# Mutating a minibinder against a tail specific protease domain-containing protein

The target was a tail specific protease domain-containing protein from Porphyromonadaceae.

Target sequence: MIRTTMKRLLAILLSALAFSSCSTKEDFTFDPYRNYDALWKILDRGYCFFDLKLPEDSTWRDMYHKHYRDLRPQMSSDSLFLVMTQLLSELKDGHVNLSSSFDYGHYWKWYEDYPLNLSLDLRRKYLGHDYRIAGGLKYRRLTYNGHAPDSIGYIVYESFGKPISNSNISGMLSRLTECKALIIDIRGNGGGQLTYADEFARHFTKEKMLTGYIRHKTGPAHDAFSDPLPLYLDTLSSGVVWMRPVVLLTNREVFSSANDFVLKMRSLPFVTVMGDKTGGGAGLPISSEIPCGWGVRYSAGRMTDPSGADVEFGIEPHYYVSLLDSDLANSHDTLIEEAVRYIKRKIAEYNQNGQWIK

Starting binder sequence: MKKELSLFEIILRILKAAAEIQGRRVTLDNSLGPYSRVEADPFTLNGTRYNKVTVESDDGTDIYYYNADTNELVLKERRR

The predicted pose of the binder on its target:
Amino acid sequence: MIRTTMKRLLAILLSALAFSSCSTKEDFTFDPYRNYDALWKILDRGYCFFDLKLPEDSTWRDMYHKHYRDLRPQMSSDSLFLVMTQLLSELKDGHVNLSSSFDYGHYWKWYEDYPLNLSLDLRRKYLGHDYRIAGGLKYRRLTYNGHAPDSIGYIVYESFGKPISNSNISGMLSRLTECKALIIDIRGNGGGQLTYADEFARHFTKEKMLTGYIRHKTGPAHDAFSDPLPLYLDTLSSGVVWMRPVVLLTNREVFSSANDFVLKMRSLPFVTVMGDKTGGGAGLPISSEIPCGWGVRYSAGRMTDPSGADVEFGIEPHYYVSLLDSDLANSHDTLIEEAVRYIKRKIAEYNQNGQWIK
Amino acid sequence: MKKELSLFEIILRILKAAAEIQGRRVTLDNSLGPYSRVEADPFTLNGTRYNKVTVESDDGTDIYYYNADTNELVLKERRR
Repeated sequence: MIRTTMKRLLAILLSALAFSSCSTKEDFTFDPYRNYDALWKILDRGYCFFDLKLPEDSTWRDMYHKHYRDLRPQMSSDSLFLVMTQLLSELKDGHVNLSSSFDYGHYWKWYEDYPLNLSLDLRRKYLGHDYRIAGGLKYRRLTYNGHAPDSIGYIVYESFGKPISNSNISGMLSRLTECKALIIDIRGNGGGQLTYADEFARHFTKEKMLTGYIRHKTGPAHDAFSDPLPLYLDTLSSGVVWMRPVVLLTNREVFSSANDFVLKMRSLPFVTVMGDKTGGGAGLPISSEIPCGWGVRYSAGRMTDPSGADVEFGIEPHYYVSLLDSDLANSHDTLIEEAVRYIKRKIAEYNQNGQWIK
Repeated sequence: MKKELSLFEIILRILKAAAEIQGRRVTLDNSLGPYSRVEADPFTLNGTRYNKVTVESDDGTDIYYYNADTNELVLKERRR
């Protein structure tokens, strides 16, 4: 009786605090030094990748001192934002961002020093004018360069920010059912929502699959991590499952949720990845505000493959393939054409063996 | 090996831990399909540490209060 009354009183008190926004917060300030310290401390306490991102002979404290020298007691918002983004760029992490009402700090160089391995003009030719759309997916039977129309389905997914559903994916696969194999082209795909990566990959397995692990920060020490938590790809409860050859095309731009899609697909029995190592981005990003109200985004969880190896720097393809100048000169995409040649070999094996061989 | 957790349960664990580490509000948005925003906001009341977890969706907003030391749910509210 008394314990129940005490619980009700506590619940009423907590409800009243909820209405008042009762969390304790730092005082609002535009002071350059307080905001710089807050930014650095948020990363110092919460960022999960210091072991991978810092040079062996450098510490996060070294980066504090390096950029502290650019602070002044009186600074414009633009100048302070620049100093703070220069500090964050030391981590070379596309998931570490600074946001204000007037600017956005983001590291873009994770792919800029590598071959693009994508021609948008050629991809447009391979799609043609009569492709179909299923949510965020563009698809057709591949006919460009004289390929037989009932042999290979060609699918383009430009961003995991474009919604896709079970019915979108199942409908597309049903329309492609006459094809022997698929080419899924995600070159240039910088990510989006993890749930779309999961939904898409579920169509390519009949078994629940361990696809990796996640660890997250448990304390402010740079090595304070949880035990690994398993990540699974579950089977479909309804819809179309594709258990025939799939070639997944990648380049260095493939990042974040698109990298996660490659991780999930790479472990599946009939999937082959061709192209380049992906751009990575295997962190789970979260945000906090600093005293001036700007948002800082950073990764607090880190994902690995099933062996426990980090995939923050990307996932290796099964076959490295780069665009050849000779193919480009003939208006051919080397990666698509190599995928076609690979698929023809798998079809020949099927004809010889009576079943698909992985 | 721990019991199997859903992706959402894993993310809630990450957010609550981050709120404790930072001693400040933390937010995840745009990554979880049906949820537009999930946040954890730590506070102290009469010496007891809590996490206020807010889950926004198209369907409304749910608010959960956890004791940060025991991880027990103390109060749940729903807003429309």

Every structure and binding outcome described here was computed, not measured.

## Variant 1: A17G

A17G ranked about level with the starting design, which remained the incumbent, or best design so far. Binder A17, in helix 1, had only grazed target H216 and K217, and glycine made no steady contact. Binder L28 also lost its contact with target I286, apparently at little cost.

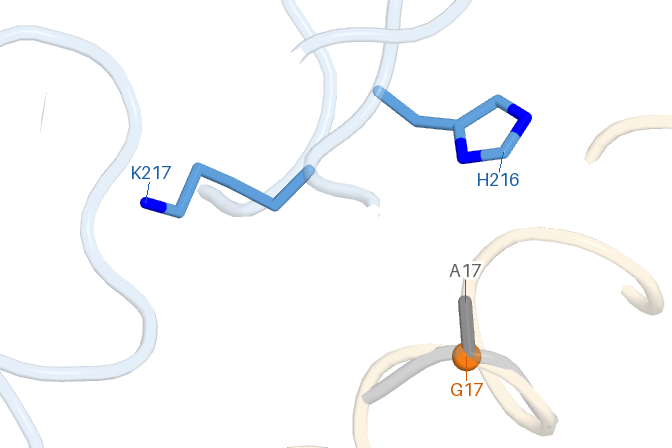
A17G near target H216 and K217, with the old side chain gray, the new one orange and target residues blue. Dashes in these pictures mark polar contacts in a single prediction; a bond that most other predictions lack is treated as absent in the text.

## Variant 2: E4D+L32H

The loop mutations E4D+L32H left predicted affinity essentially unchanged and were not kept. Although shorter than glutamate, aspartate preserved both the salt bridge to target K208 and the packing against target Y232. Binder L32 had brushed target Q193 and T195, whereas histidine rested against target L194.

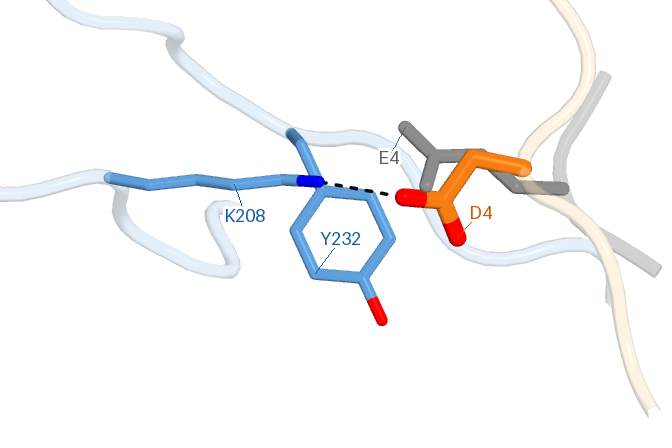
E4D beside target K208 and Y232.

## Variant 3: R24K+Y50E

R24K+Y50E was predicted to destabilize the complex and was discarded. At binder loop position 24, lysine retained arginine's interactions with target E26, I42 and E289, but not S288. In strand 3, binder Y50 had lain against target L14, while glutamate found no steady partner. A charge probably suited that nonpolar surface poorly, but the binder also shifted position, and neither mutation was tested alone.

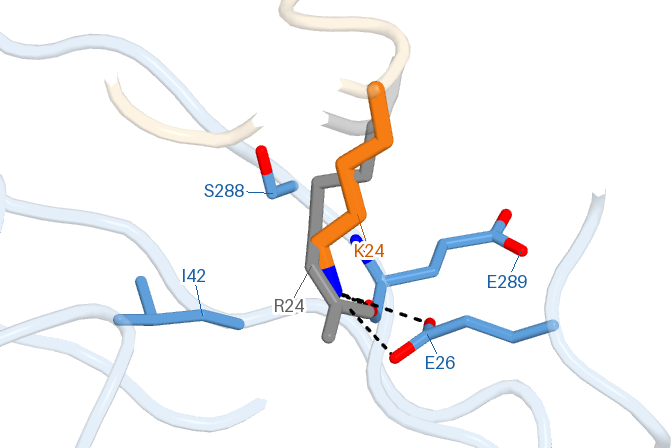
R24K among target E26, I42, S288 and E289.

## Variant 4: D41N+R79K

D41N+R79K was computed to be neutral, so the incumbent stood. Binder D41, in strand 2, had scarcely reached target K25, and asparagine made no lasting contact. Position 79, in strand 5, had no steady partner as arginine or lysine. Both sites appeared peripheral.

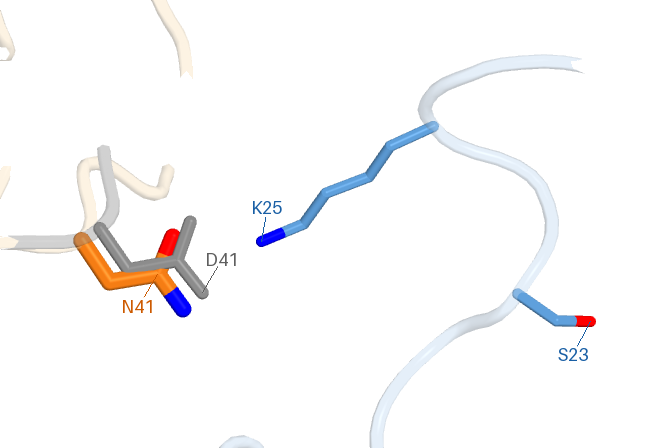
D41N near target S23 and K25.

## Variant 5: R25H+L28Q

Predicted binding was weaker with R25H+L28Q, which was dropped. Binder loop position 25 kept its backbone hydrogen bond to target S288. In strand 1, L28Q exchanged packing against target I286 for a hydrogen bond to the target P285 backbone. The cost may have come from placing an amide beside a nonpolar patch, although R25H could have contributed.

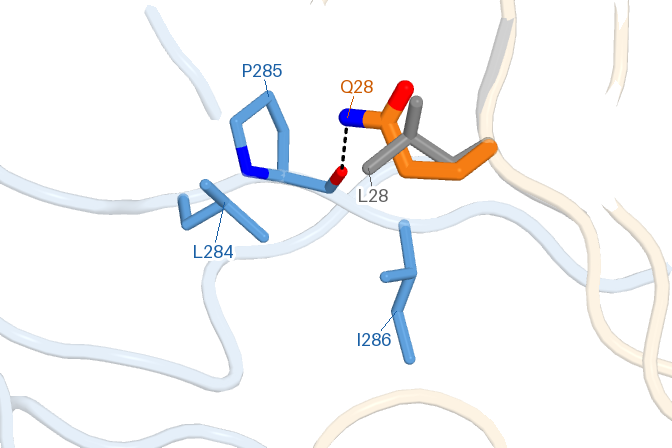
L28Q beside target L284, P285 and I286.

## Variant 6: I14K+L28F

I14K+L28F ranked alongside the incumbent and did not replace it. In helix 1, binder I14 had nestled against target H216, L284 and A300. Lysine, with its long aliphatic stem and charged tip, still met target H216 and hydrogen-bonded to the target L284 backbone. Phenylalanine at binder position 28 maintained the nonpolar contact with target I286.

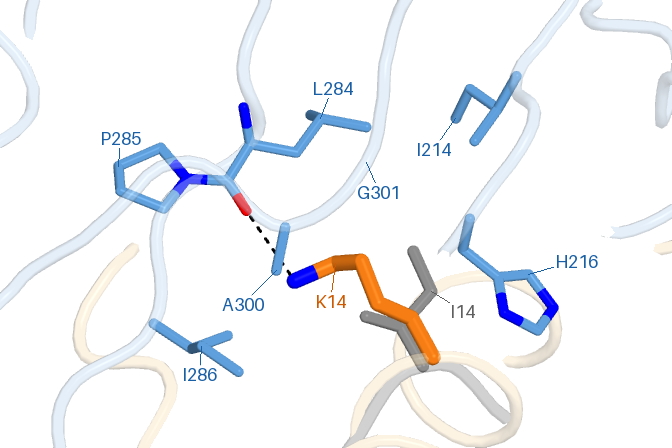
I14K among target residues including H216, L284 and A300.

## Variant 7: E77K

Predicted affinity hardly moved with E77K, which was set aside. Binder E77, in strand 5, had hydrogen-bonded to target S15, whereas lysine only skimmed target S15 and F19. Neither that bond nor the negative charge seemed essential.

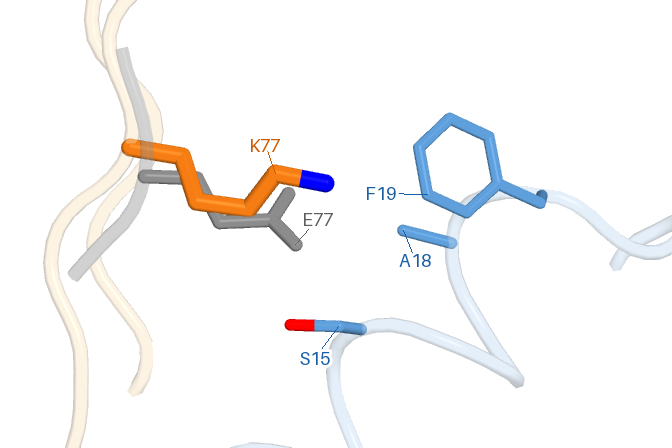
E77K near target S15, A18 and F19.

## Variant 8: N30V

N30V made no appreciable difference to predicted binding and was not retained. Binder loop residue N30 had lightly touched target G192 and Q193, and valine had no consistent partner. There was presumably little to lose by removing the asparagine.

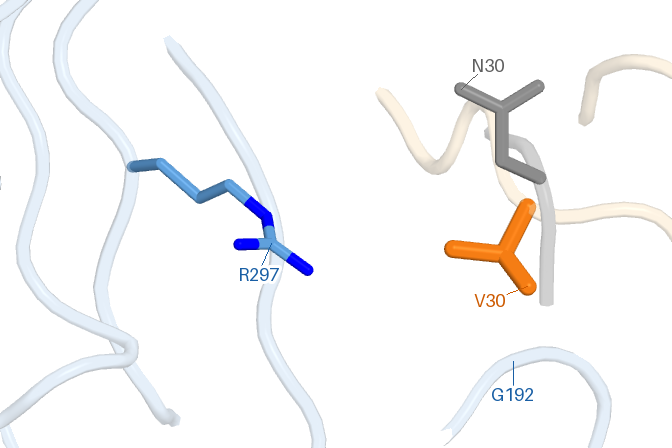
N30V near target G192 and R297.

## Variant 9: N30Q+S31P

N30Q+S31P ranked higher and became the incumbent. Binder S31 had made only glancing contact with target Q193, L194 and T195, but proline settled against Q193. Binder Q30 just reached target P285. Elsewhere, binder Y65 gained contact with target L14, while binder L28 left target I286. Proline restricts the backbone and may have steadied this loop, though its effect was not separated from glutamine's.

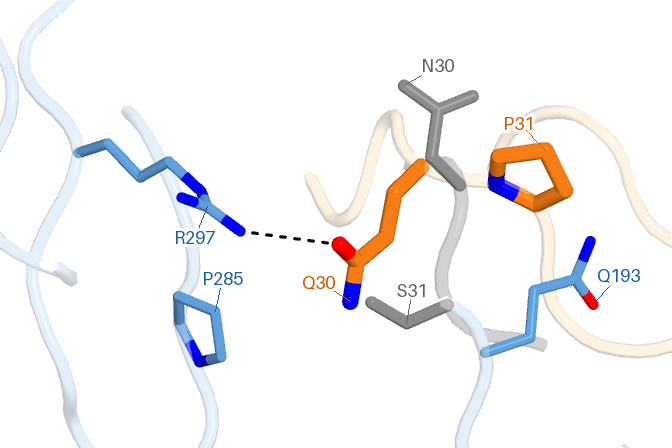
N30Q+S31P beside target Q193, P285 and R297.

## Variant 10: R24Q

With R24Q added to N30Q+S31P, predicted affinity rose, and the triple mutant became the incumbent. Binder R24 had formed a salt bridge with target E26, leaned on target I42 and S288, and hydrogen-bonded to the target E289 backbone. Glutamine kept only faint contacts there.

The gains appeared farther along the binder. Its D29 backbone formed hydrogen bonds with target P285 and R297, and its Q30 bonded to the target G192 backbone. Releasing the arginine's hold may have let this segment seat better.

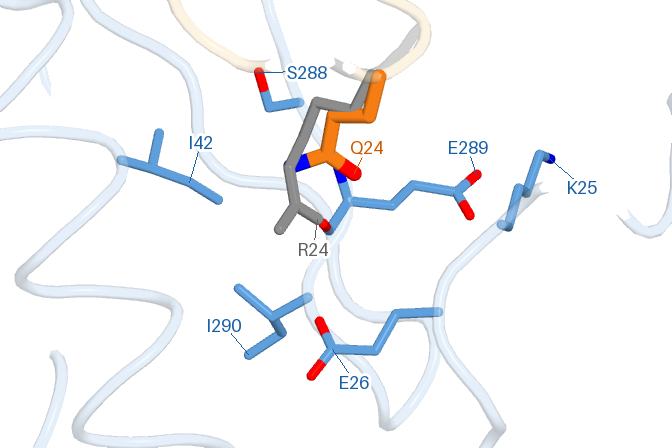
R24Q among target residues including E26, I42, S288 and E289.

## Variant 11: T27I

T27I was predicted neither to stabilize nor to destabilize the complex, and was not carried forward. This position in binder strand 1 paired with target S287 through a backbone-to-backbone hydrogen bond. Isoleucine, β-branched like threonine, preserved the pairing, which probably explained the tolerance.

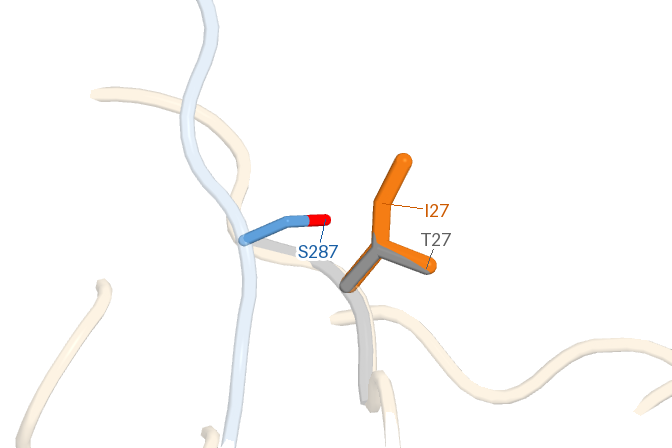
T27I beside target S287.

## Variant 12: E4R+R25M

E4R+R25M was computed to be unfavorable and was rejected. Binder E4 had formed a salt bridge with target K208 while lying near the like-charged target D234. Arginine reversed the arrangement, pairing with the aspartate but approaching the lysine. R25M removed a positive charge near target K25 and left only marginal contacts. Binder P31 and L32 also lost backbone hydrogen bonds to target L194 and Q193, respectively. Either mutation could have been responsible.

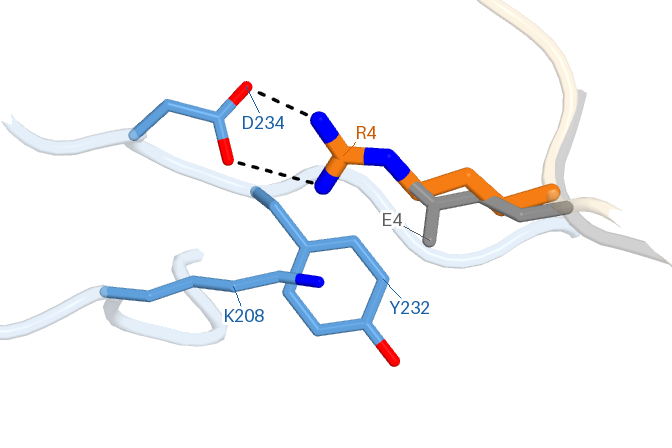
E4R beside target K208, Y232 and D234.

## Variant 13: L45I

L45I left the ranking much the same and the incumbent in place. Leucine and isoleucine at this position in binder strand 2 both rested against target L17, suggesting that the target helix accepted either nonpolar shape.

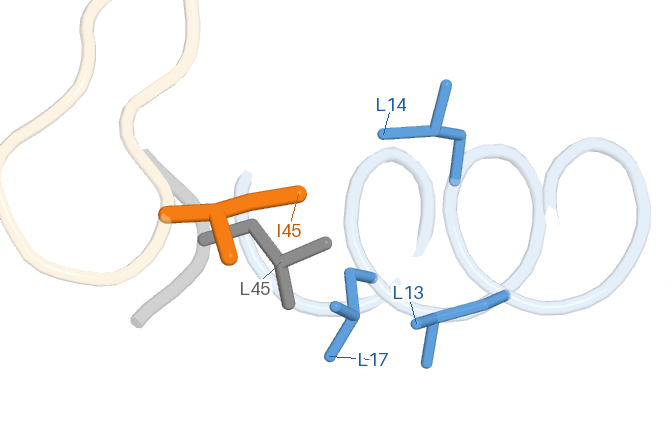
L45I beside target L13, L14 and L17.

## Variant 14: E4Q+L32M

Predicted affinity fell with E4Q+L32M, so neither mutation was kept. Glutamine stayed against target Y232 but replaced the salt bridge to target K208 with a hydrogen bond. Binder M32 retained leucine's contact with target T195 but not its backbone bond to target Q193. Binder D29 also parted from target P285 and I286. As in variant 12, losing the acid at position 4 was a plausible but unisolated cause.

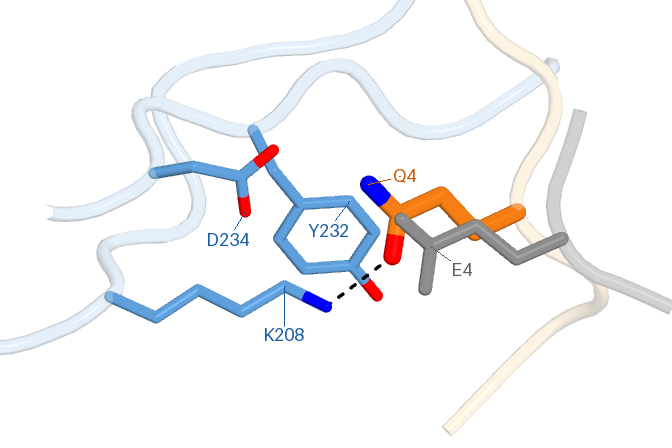
E4Q beside target K208, Y232 and D234.

## Variant 15: Q22L+P31G

Q22L+P31G ranked lower, and the incumbent held. In helix 1, leucine lay against target I42 and R45 but could not reproduce glutamine's hydrogen bonds to target Y298 and the I42 backbone. Glycine lost proline's packing against target G192 and Q193 and its backbone bond to target L194. Binder D29 also lost contact with target P285, I286 and S287. Missing hydrogen bonds, a looser loop or both may have been to blame.

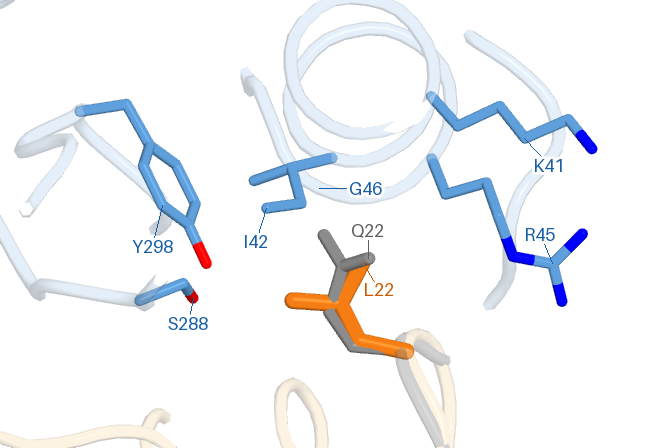
Q22L among target residues including I42, R45 and Y298.

## R24Q+N30Q+S31P and the target's preferences

The best design overall was variant 10, carrying R24Q+N30Q+S31P. It ranked far higher than the start, and its interface was predicted with confidence.

Final binder sequence: MKKELSLFEIILRILKAAAEIQGQRVTLDQPLGPYSRVEADPFTLNGTRYNKVTVESDDGTDIYYYNADTNELVLKERRR

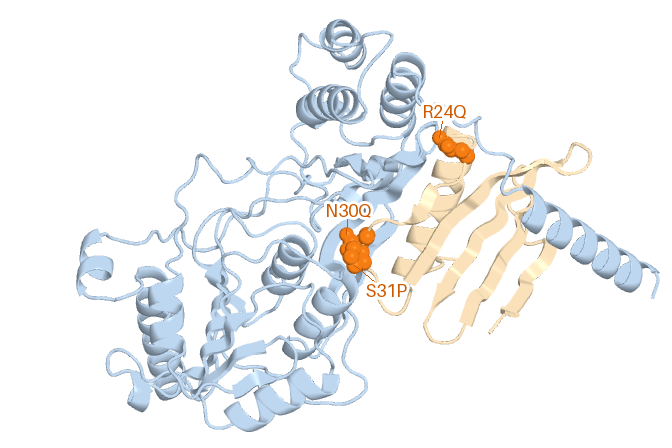
The final complex, with the target pale blue, the binder pale orange and the side chains of R24Q+N30Q+S31P as orange spheres.

The predictions favored a broad nonpolar interface. Binder L5, I10, I11, I14, L15, V26 and L28 covered target I214, H216, L229, L284, I286 and A300, while binder I21 lay against target R45 and the K217 loop. Binder F43, L45, Y50, Y65, V74 and L75 lined the target helix from L10 to A18. Many of these positions were never mutated, so their importance was inferred from modelled contacts.

The predicted gains came from glutamine in place of arginine at binder position 24, and from glutamine and proline together at 30 and 31. With these, binder residues 29 to 33 formed hydrogen bonds with target G192 to T195, S257, P285 and R297, and binder D29 made a salt bridge with R297.

Less certainly, because the evidence came from paired mutations, the predictions favored an acid at binder position 4, glutamine at 22, a nonpolar residue at 28 and tyrosine at 50. They tolerated the substitutions tried at 14, 17, 27, 41, 45, 77 and 79. The changes they suggested avoiding were neutralizing or reversing the charge at 4, removing the amide at 22, replacing R25 with histidine or methionine, and placing an amide at 28, glycine at 31 or an acid at 50.